# Editing a nanobody against a Streptomyces YwqK family antitoxin

Target, a toxin-antitoxin system YwqK family antitoxin from Streptomyces, possibly a single domain: MRRIDIDDPDVEVDFDHRLLHHGEPFTGEAEEYLAGHRVSLVTYQDGYKNGPFREWFKSGALRAEGTMRMGFVSGEFTRWHENGTLAKKTVNSPDDRTPLAAFEWDEEGRPTRSWERGHAQG

Starting nanobody, numbered sequentially along the chain: EVQLVESGGGVVQPGGSLRLSCAASGFDFDFTDMYWYRQAAGIERELIASIGFLNSRYYVDSVKGRFTISRDNSENTMYLQMNSLRAEDTGLYYCTAPVIKYKGSDYSRIDYWGQGTLVTVSS

Predicted structure:
């Protein structure tokens, strides 16, 4: 699979937020570096975010991972605090960007928010 | 509490550069599209650049090639590097974010705005 740096001067986004490389819709992986550390890796298909993605803290610790489906987060998305504990988990409709559930935790692992569509928080 | 705080504005000569920052807190910055708007005297706010939550970037024609938008998700901060500044770039620069807020068994999308940072390009 082709891999490019998202900050490459030949990479641009058009009005429809399609990723282009040399003016053509990109298929492959786009990575981003910050101060020499890779901080993201995102899969594209025909210029749209589609497939796995991961993000890291500058320390190298995993910050987030999930799956995109044609520009939107699909299914489960997970984020961690830098100390490695869970920070957030969302469940999203696999067919669109509507949220179905969201859960959050503090750095000590204590729950701080729980929400589910169609259920009152009680 | 959602907060957006701009900084980095100032007075610069034509052809000069400035770097604006937007520090964000109180929401899921990682999955929120971020926008820079500017407002010159007597003109409505105008979009100048946006960055998607996985770093797709859009620029209006008048700033393309001169301005660079970026974000650092580990610092919850968005940046705008402004090069080759012109008198018409003078204005109040705002960052903005559409934030998802969960309420009871439902959710809503609320647009939050910073208070702005002034950029003056002196002729």
């Amino acid at each position: 699979m082709r891999r490019i740096d998202i900050d490459d001067p030949d990479v641009e986004v058009d009005f429809d937020h399609r990723l282009l490389h040399h003016g053509e819709p990109f298929t492959g992986e786009a990575e981003e570096y910050l101060a020499g550390h890779r901080v993201s890796l995102v899969t594209y298909q025909d210029g749209y975010k589609n497939g796995p993605f991961r993000e890291w803290f500058k320390s190298g610790a995993l910050r987030a991972e999930g799956t995109m489906r044609m520009g939107f987060v699909s299914g489960e998305f997970t984020r961690w605090h830098e100390n490695g504990t869970l920070a957030k988990k969302t469940v999203n409709s696999p067919d669109d960007r509507t949220p179905l559930a969201a859960f959050e935790w503090d750095e000590e692992g204590r729950p701080t928010r729980s929400w589910e569509r169609g259920h009152a928080q009680g | 509490e959602v907060q957006l705080v701009e900084s980095g504005g100032g007075v610069v000569q034509p052809g000069g550069s400035l770097r604006l920052s937007c520090a964000a807190s109180g929401f899921d910055f990682d999955f929120t599209d971020m926008y820079w708007y500017r407002q010159a005297a007597g003109i409505e706010r105008e979009l100048i650049a946006s960055i998607g939550f996985l770093n797709s970037r859009y620029y209006v024609d008048s700033v393309k090639g001169r301005f660079t938008i970026s974000r650092d998700n580990s610092e919850n901060t968005m940046y705008l590097q402004m090069n080759s500044l012109r008198a018409e770039d003078t204005g109040l620069y705002y960052c903005t974010a559409p934030v998802i807020k969960y309420k009871g068994s439902d959710y809503s999308r609320i647009d939050y705005w910073g208070q702005g940072t002034l950029v003056t390009v002196s002729s």

All structures here are computer models, and every effect on binding is predicted from them rather than measured.

## Step 1: Tyrosine 58 to glutamine, aspartate 106 to tyrosine, tyrosine 107 to phenylalanine

In the binder's CDR2 loop, Tyr58 rests against target Phe15. In CDR3, Asp106 makes a backbone hydrogen bond to target Trp115, while Tyr107 lies against target Pro99, Trp115 and Arg117.

Predicted affinity falls, so the starting sequence remains the working design. The variant has no reliable modelled placement, and no single edit can be blamed.

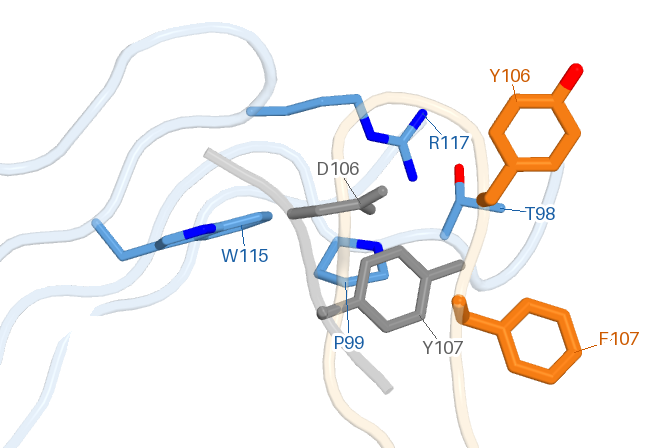
Tyrosine 107 to phenylalanine and aspartate 106 to tyrosine, with old side chains gray, new ones orange, and target Pro99, Trp115 and Arg117 blue. Each close-up shows one of several predicted models, with close polar atoms joined by dashes; the text counts only contacts that most of the models share.

## Step 2: Leucine 54 to glutamine, arginine 57 to glutamate

Leu54 of CDR2 nestles among target Val42, Lys49, Phe53, Glu55 and Met68, whereas binder Arg57 only grazes target Val13.

With these edits predicted affinity falls, and both are dropped. No dependable pose emerges, though polar glutamine may be a poor substitute for leucine in a partly hydrophobic patch.

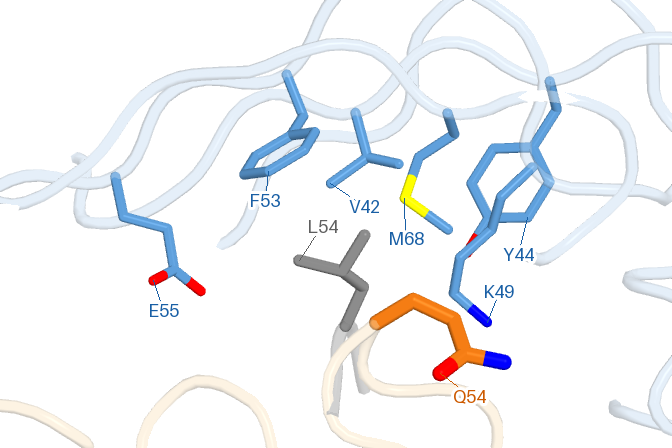
Leucine 54 to glutamine among target Val42, Lys49, Phe53, Glu55 and Met68.

## Step 3: Tyrosine 58 to valine

This edit removes the CDR2 ring that meets target Phe15.

Predicted affinity is about level, and the working design keeps tyrosine. Valine touches target Val13 in a different binding pose, so the tie does not show that the two side chains do the same job.

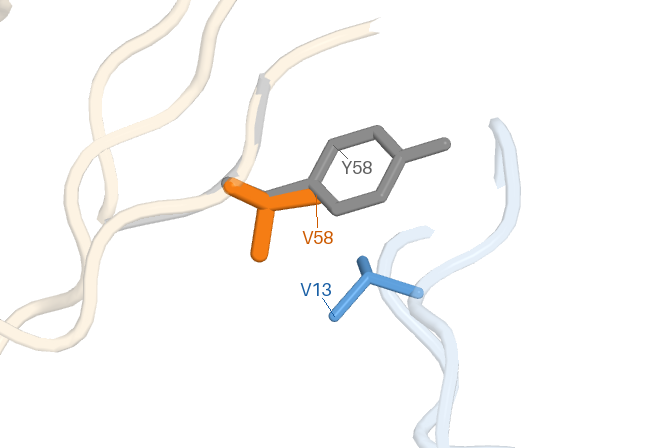
Tyrosine 58 to valine beside target Val13.

## Step 4: Aspartate 30 to glutamine, arginine 57 to tryptophan

Asp30 in CDR1 forms salt bridges with target Arg63 and Arg79. Binder Arg57 has just a glancing contact with target Val13.

The pair is set aside because predicted affinity falls. Losing a negative charge beside two arginines is a plausible cause, but the pose is uncertain and the bulky tryptophan could also contribute.

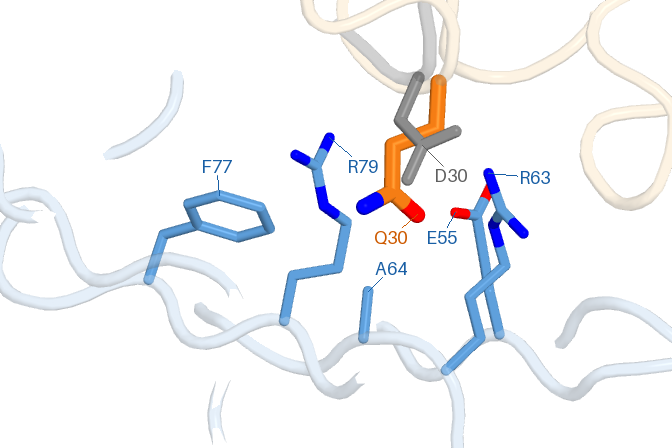
Aspartate 30 to glutamine near target Arg63 and Arg79.

## Step 5: Lysine 103 to serine

Lys103, a long, positively charged CDR3 residue, makes only faint contact with target Trp115.

Predicted affinity rises, and Ser103 enters the working design. Serine scarcely reaches Trp115 either, and binder Arg109 now sits near the like-charged target Arg97. These contacts do not explain the gain.

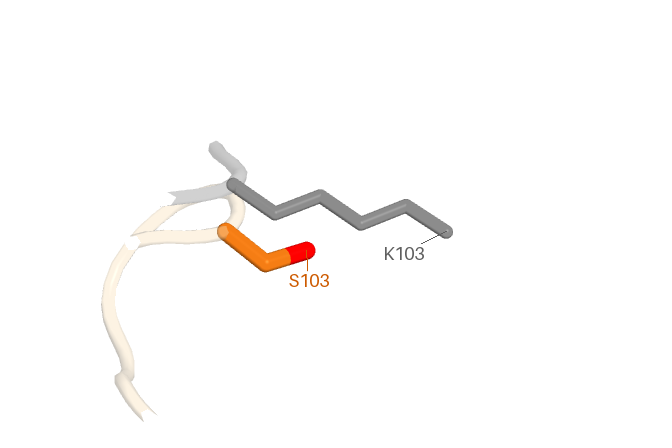
Lysine 103 to serine, with no target residue close enough to draw.

## Step 6: Tyrosine 58 to alanine, glycine 104 to isoleucine, serine 105 to aspartate

Binder Tyr58 now lies against target Asp14 and Phe15. In CDR3, Gly104 and Ser105 make backbone hydrogen bonds to target Trp115 and Gly118, respectively.

All three edits carry forward, as predicted affinity rises. Ala58 contacts target Val13, Asp14 and Phe15, and Ile104 takes over the bond to Gly118. Binder Leu47 and Ser50 reach target Phe15, with Ser50 also bonding to target His17. The small alanine may let this face settle closer.

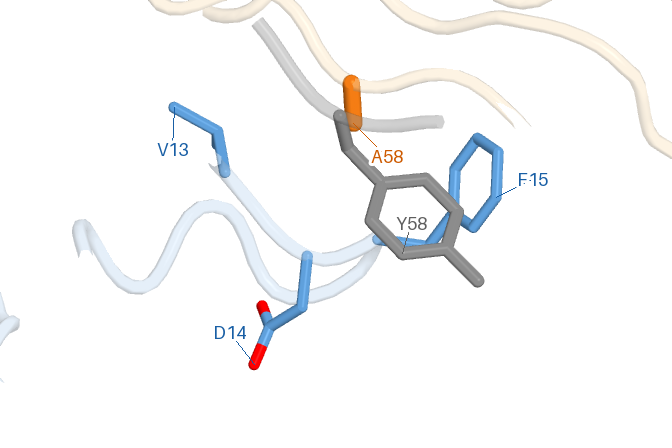
Tyrosine 58 to alanine beside target Val13, Asp14 and Phe15.

## Step 7: Serine 50 to arginine, isoleucine 104 to valine, tyrosine 107 to tryptophan

Ser50 of CDR2 touches target Phe15 and hydrogen-bonds to His17. In CDR3, Ile104 bonds to the backbone of target Gly118, and Tyr107 meets target Thr98, Pro99 and Arg117.

Predicted affinity falls sharply, and nothing is kept. Arg50 still bonds to His17 and Trp107 adds target Trp115, but the Gly118 bond disappears, as does the bridge from binder Asp30 to target Arg79. The larger side chains may shift the binder.

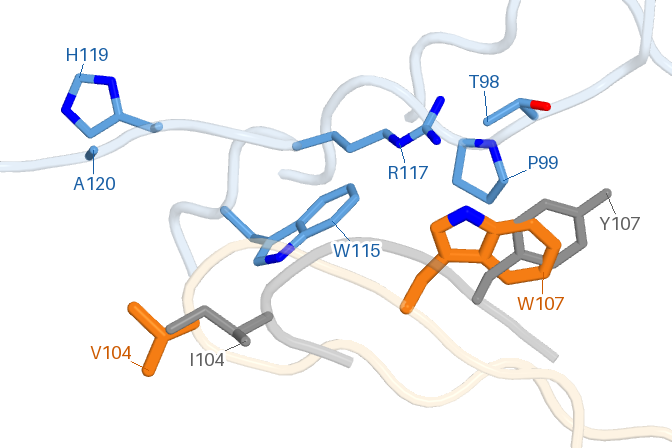
Tyrosine 107 to tryptophan and isoleucine 104 to valine near target Pro99, Trp115 and Arg117.

## Step 8: Isoleucine 104 to glycine, aspartate 105 to serine

These edits restore two starting CDR3 residues. Beforehand, Ile104 bonds to target Gly118, and Asp105 skims target Arg117 and Gly118.

Here predicted affinity falls, leaving the working design unchanged. Backbone bonds to target Trp115 return and Ser105 bonds to Gly118, but CDR2 loses contacts with target Phe15, His17 and Glu32. Those distant losses may outweigh the local gains.

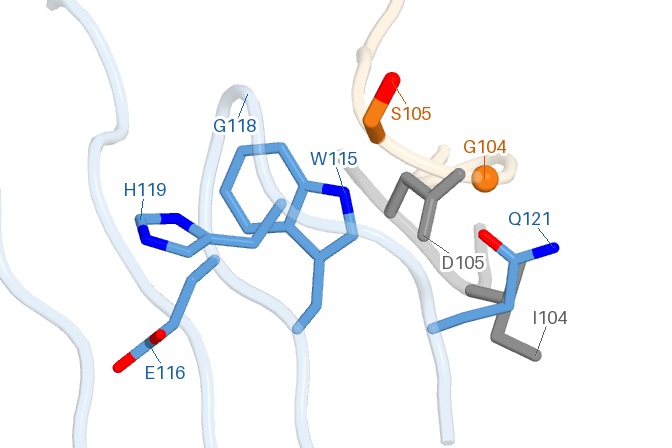
Isoleucine 104 to glycine and aspartate 105 to serine near target Trp115 and Gly118.

## Step 9: Glycine 52 to threonine, alanine 58 to glycine, isoleucine 104 to leucine

In CDR2, Gly52 hardly reaches target His17, while Ala58 sits against target Val13, Asp14 and Phe15. Binder Ile104 holds the backbone bond to target Gly118.

A steep fall in predicted affinity rules out the set. Without a trustworthy pose the cause is unclear, although glycine would remove the methyl group that Ala58 offers for packing.

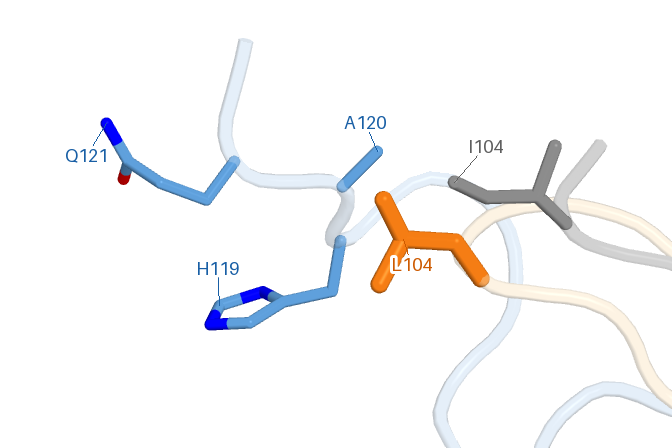
Isoleucine 104 to leucine near target His119, Ala120 and Gln121.

## Step 10: Alanine 58 to tyrosine

The starting ring replaces the CDR2 alanine that fits against target Val13, Asp14 and Phe15.

Predicted affinity falls a long way, so Ala58 stays. Tyrosine contacts only Asp14, and binder Ser50 and Val60 both lose target Phe15. This lone edit shows that alanine is favored in this background, probably because it leaves its neighbors room to pack.

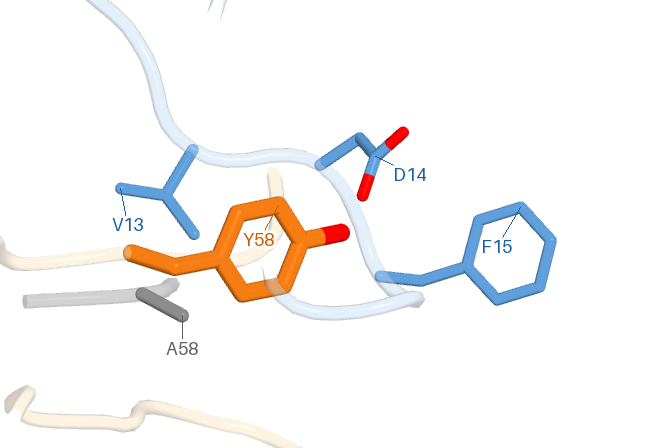
Alanine 58 to tyrosine beside target Val13, Asp14 and Phe15.

## Step 11: Glycine 52 to isoleucine, aspartate 106 to tyrosine

Gly52 of CDR2 offers target His17 almost no contact, and Asp106 of CDR3 forms a salt bridge with target Arg117.

Predicted affinity rises, and the working design takes both edits. Ile52 presses against His17, as does binder Ala58, while Tyr106 trades the salt bridge for contact with target Ala120. Fuller packing around the histidine may be responsible, though this step cannot separate the edits.

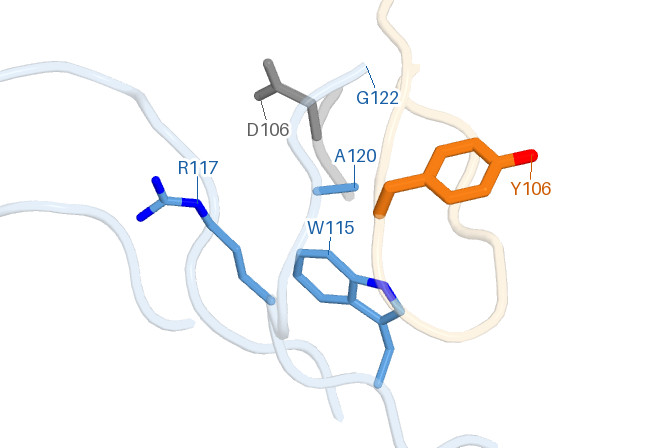
Aspartate 106 to tyrosine near target Trp115, Arg117 and Ala120.

## Step 12: Serine 103 to threonine, isoleucine 104 to threonine, tyrosine 106 to phenylalanine

Within CDR3, Ser103 now makes a backbone bond to target Trp115, Ile104 brushes target Trp115 and Glu116, and Tyr106 leans on target Ala120.

Predicted affinity hardly moves, and the edits are not adopted. Thr103 preserves the bond, while Thr104 and Phe106 touch the target only lightly. These side chains seem to bear little of the interface.

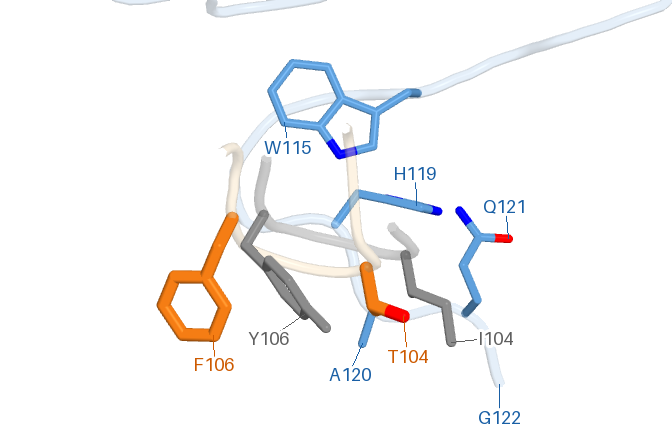
Isoleucine 104 to threonine and tyrosine 106 to phenylalanine near target Trp115, Ala120 and Gln121.

## Step 13: Isoleucine 104 to glycine, aspartate 105 to serine, tyrosine 106 to aspartate

Three CDR3 positions revert to their starting residues. Beforehand, Ile104 grazes target Trp115 and Glu116, Asp105 bonds to the backbone of target Gly118, and Tyr106 contacts target Ala120.

A rise in predicted affinity makes this the working design. Gly104 makes backbone bonds to target Trp115 and Gln121, Ser105 retains Gly118, and Asp106 bonds to Trp115 and pairs with target Arg117. This polar network probably helps.

The new design differs from the step 8 variant only by Ile52, which supports a benefit from that isoleucine.

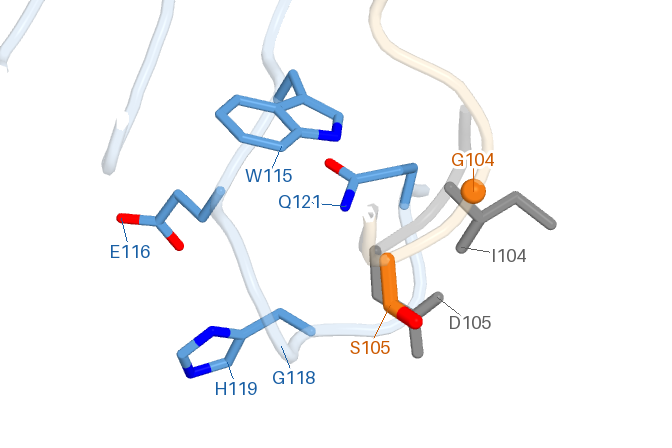
Isoleucine 104 to glycine and aspartate 105 to serine near target Trp115, Gly118 and Gln121.

## Step 14: Aspartate 28 to glutamine, tyrosine 59 to valine, tyrosine 107 to isoleucine

Asp28 in CDR1 forms salt bridges with target Arg79 and Lys88. Tyr59 in CDR2 skims target Phe15, and Tyr107 in CDR3 lies against target Pro99, Trp115 and Arg117.

Predicted affinity falls heavily, and the edits are discarded. In a changed pose, Gln28 bonds to the backbone of target Arg97, while Val59 and Ile107 make little contact. Removing a charged anchor and an aromatic one together may unseat the binder.

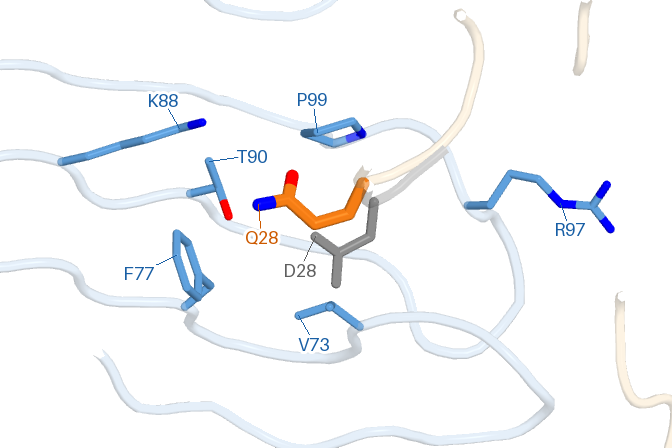
Aspartate 28 to glutamine near target Phe77, Lys88 and Arg97.

## Step 15: Serine 50 to phenylalanine, tyrosine 102 to valine, arginine 109 to lysine

Binder Ser50 hydrogen-bonds to target His17. In CDR3, Tyr102 covers target Pro99, Ala102 and Trp115, and Arg109 bonds to the backbone of target Arg97 despite their like charges.

The working design stands, since predicted affinity falls steeply. Phe50 contacts target Phe15 and His17 without the hydrogen bond, Val102 loses Ala102 but gains a backbone bond to target Arg113, and Lys109 makes no lasting contact. Any of these losses could matter.

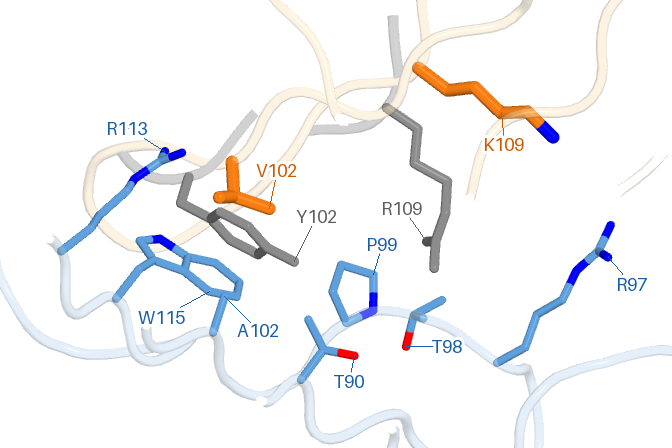
Tyrosine 102 to valine and arginine 109 to lysine near target Arg97, Pro99 and Trp115.

## Step 16: Isoleucine 52 to glutamine, glycine 104 to serine, aspartate 106 to phenylalanine

Binder Ile52 rests on target His17. In CDR3, Gly104 bonds to target Trp115 and Gln121, and Asp106 engages target Trp115 and Arg117.

Predicted affinity falls, and none of the edits is retained. Gln52 keeps His17 and adds a hydrogen bond to target Lys49, while Phe106 meets Gln121. These gains may not repay the lost Arg117 salt bridge and Gln121 hydrogen bond.

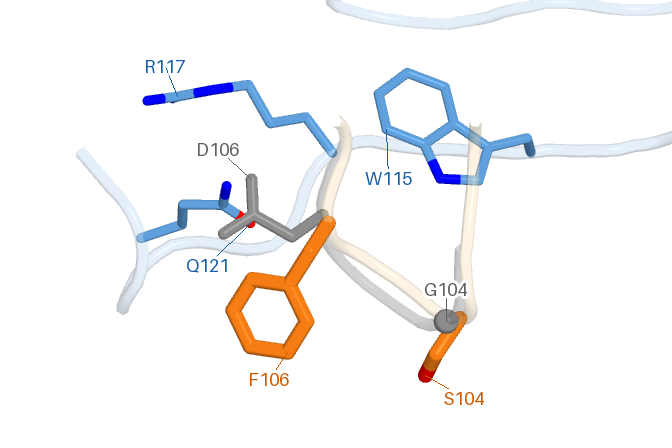
Glycine 104 to serine and aspartate 106 to phenylalanine near target Trp115, Arg117 and Gln121.

## Step 17: Serine 56 to arginine, tyrosine 102 to tryptophan, arginine 109 to histidine

Ser56 in CDR2 hydrogen-bonds to target His17. In CDR3, Tyr102 contacts target Pro99, Ala102 and Trp115, and Arg109 lies along target Arg97.

The fall in predicted affinity is large, and the variant is dropped. The binder adopts another pose, with Arg56 at target Ile6, Trp102 at target Arg69 and Met70, and His109 at target Asp16 and Tyr48. The earlier arrangement may lack room for the added bulk.

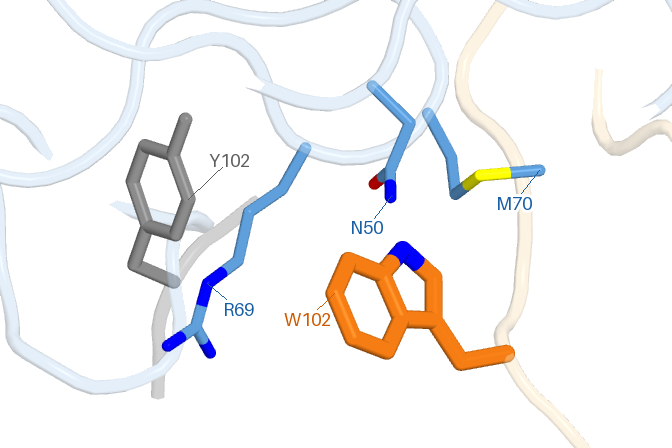
Tyrosine 102 to tryptophan near target Asn50, Arg69 and Met70.

## Step 18: Serine 105 to aspartate

Ser105 of CDR3 sits against target Gly118, and their backbones share a hydrogen bond.

Predicted affinity holds roughly steady, and serine stays. Aspartate makes the same contacts, likely because a bond between backbones depends little on which of these side chains is present.

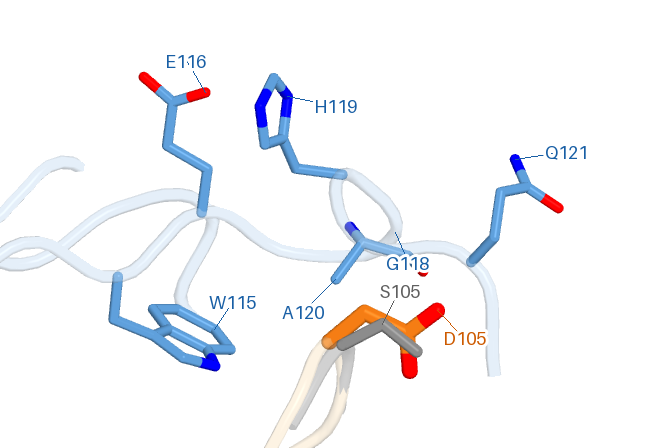
Serine 105 to aspartate near target Trp115, Gly118 and His119.

## The resulting design

The best design is the one from step 13: EVQLVESGGGVVQPGGSLRLSCAASGFDFDFTDMYWYRQAAGIERELIASIIFLNSRAYVDSVKGRFTISRDNSENTMYLQMNSLRAEDTGLYYCTAPVIKYSGSDYSRIDYWGQGTLVTVSS

Its predicted affinity is far above that of the start, from which it differs by glycine 52 to isoleucine, tyrosine 58 to alanine and lysine 103 to serine. Its interface is modelled with confidence.

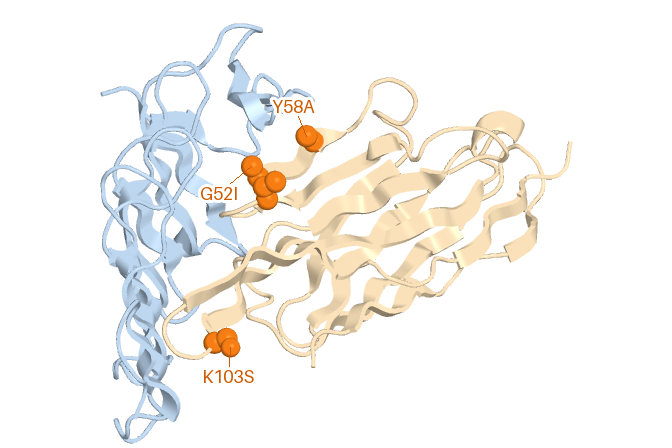
The whole complex, with the target pale blue, the binder pale orange and side chains that differ from the start as orange spheres.

## What this target wants from a binder

In CDR1, the predictions favor acidic Asp28 and Asp30 facing target Arg63, Arg79 and Lys88, with aromatic Phe31 against target Phe77.

In CDR2, they favor hydrophobic Phe53 and Leu54 on the patch around target Phe53, and Ile52 against target His17. Small, polar Ser50 and Ser56 hydrogen-bond to that histidine, while Ala58 joins framework Leu47 and Val60 around target Phe15.

In CDR3, they favor aromatic Tyr102 and Tyr107 on target Pro99 and Trp115, serine over lysine at 103, and Arg109 along target Arg97. Binder residues 104 to 106 supply backbone hydrogen bonds, with Asp106 also pairing with target Arg117 and position 105 accepting serine or aspartate.

The clearest thing to avoid is tyrosine at 58 once its neighbors pack around target Phe15. On the weaker evidence of combined edits, the predictions also disfavor neutralizing the CDR1 aspartates, making position 54 polar, enlarging Ser50 or Ser56, and replacing Tyr102 or Tyr107.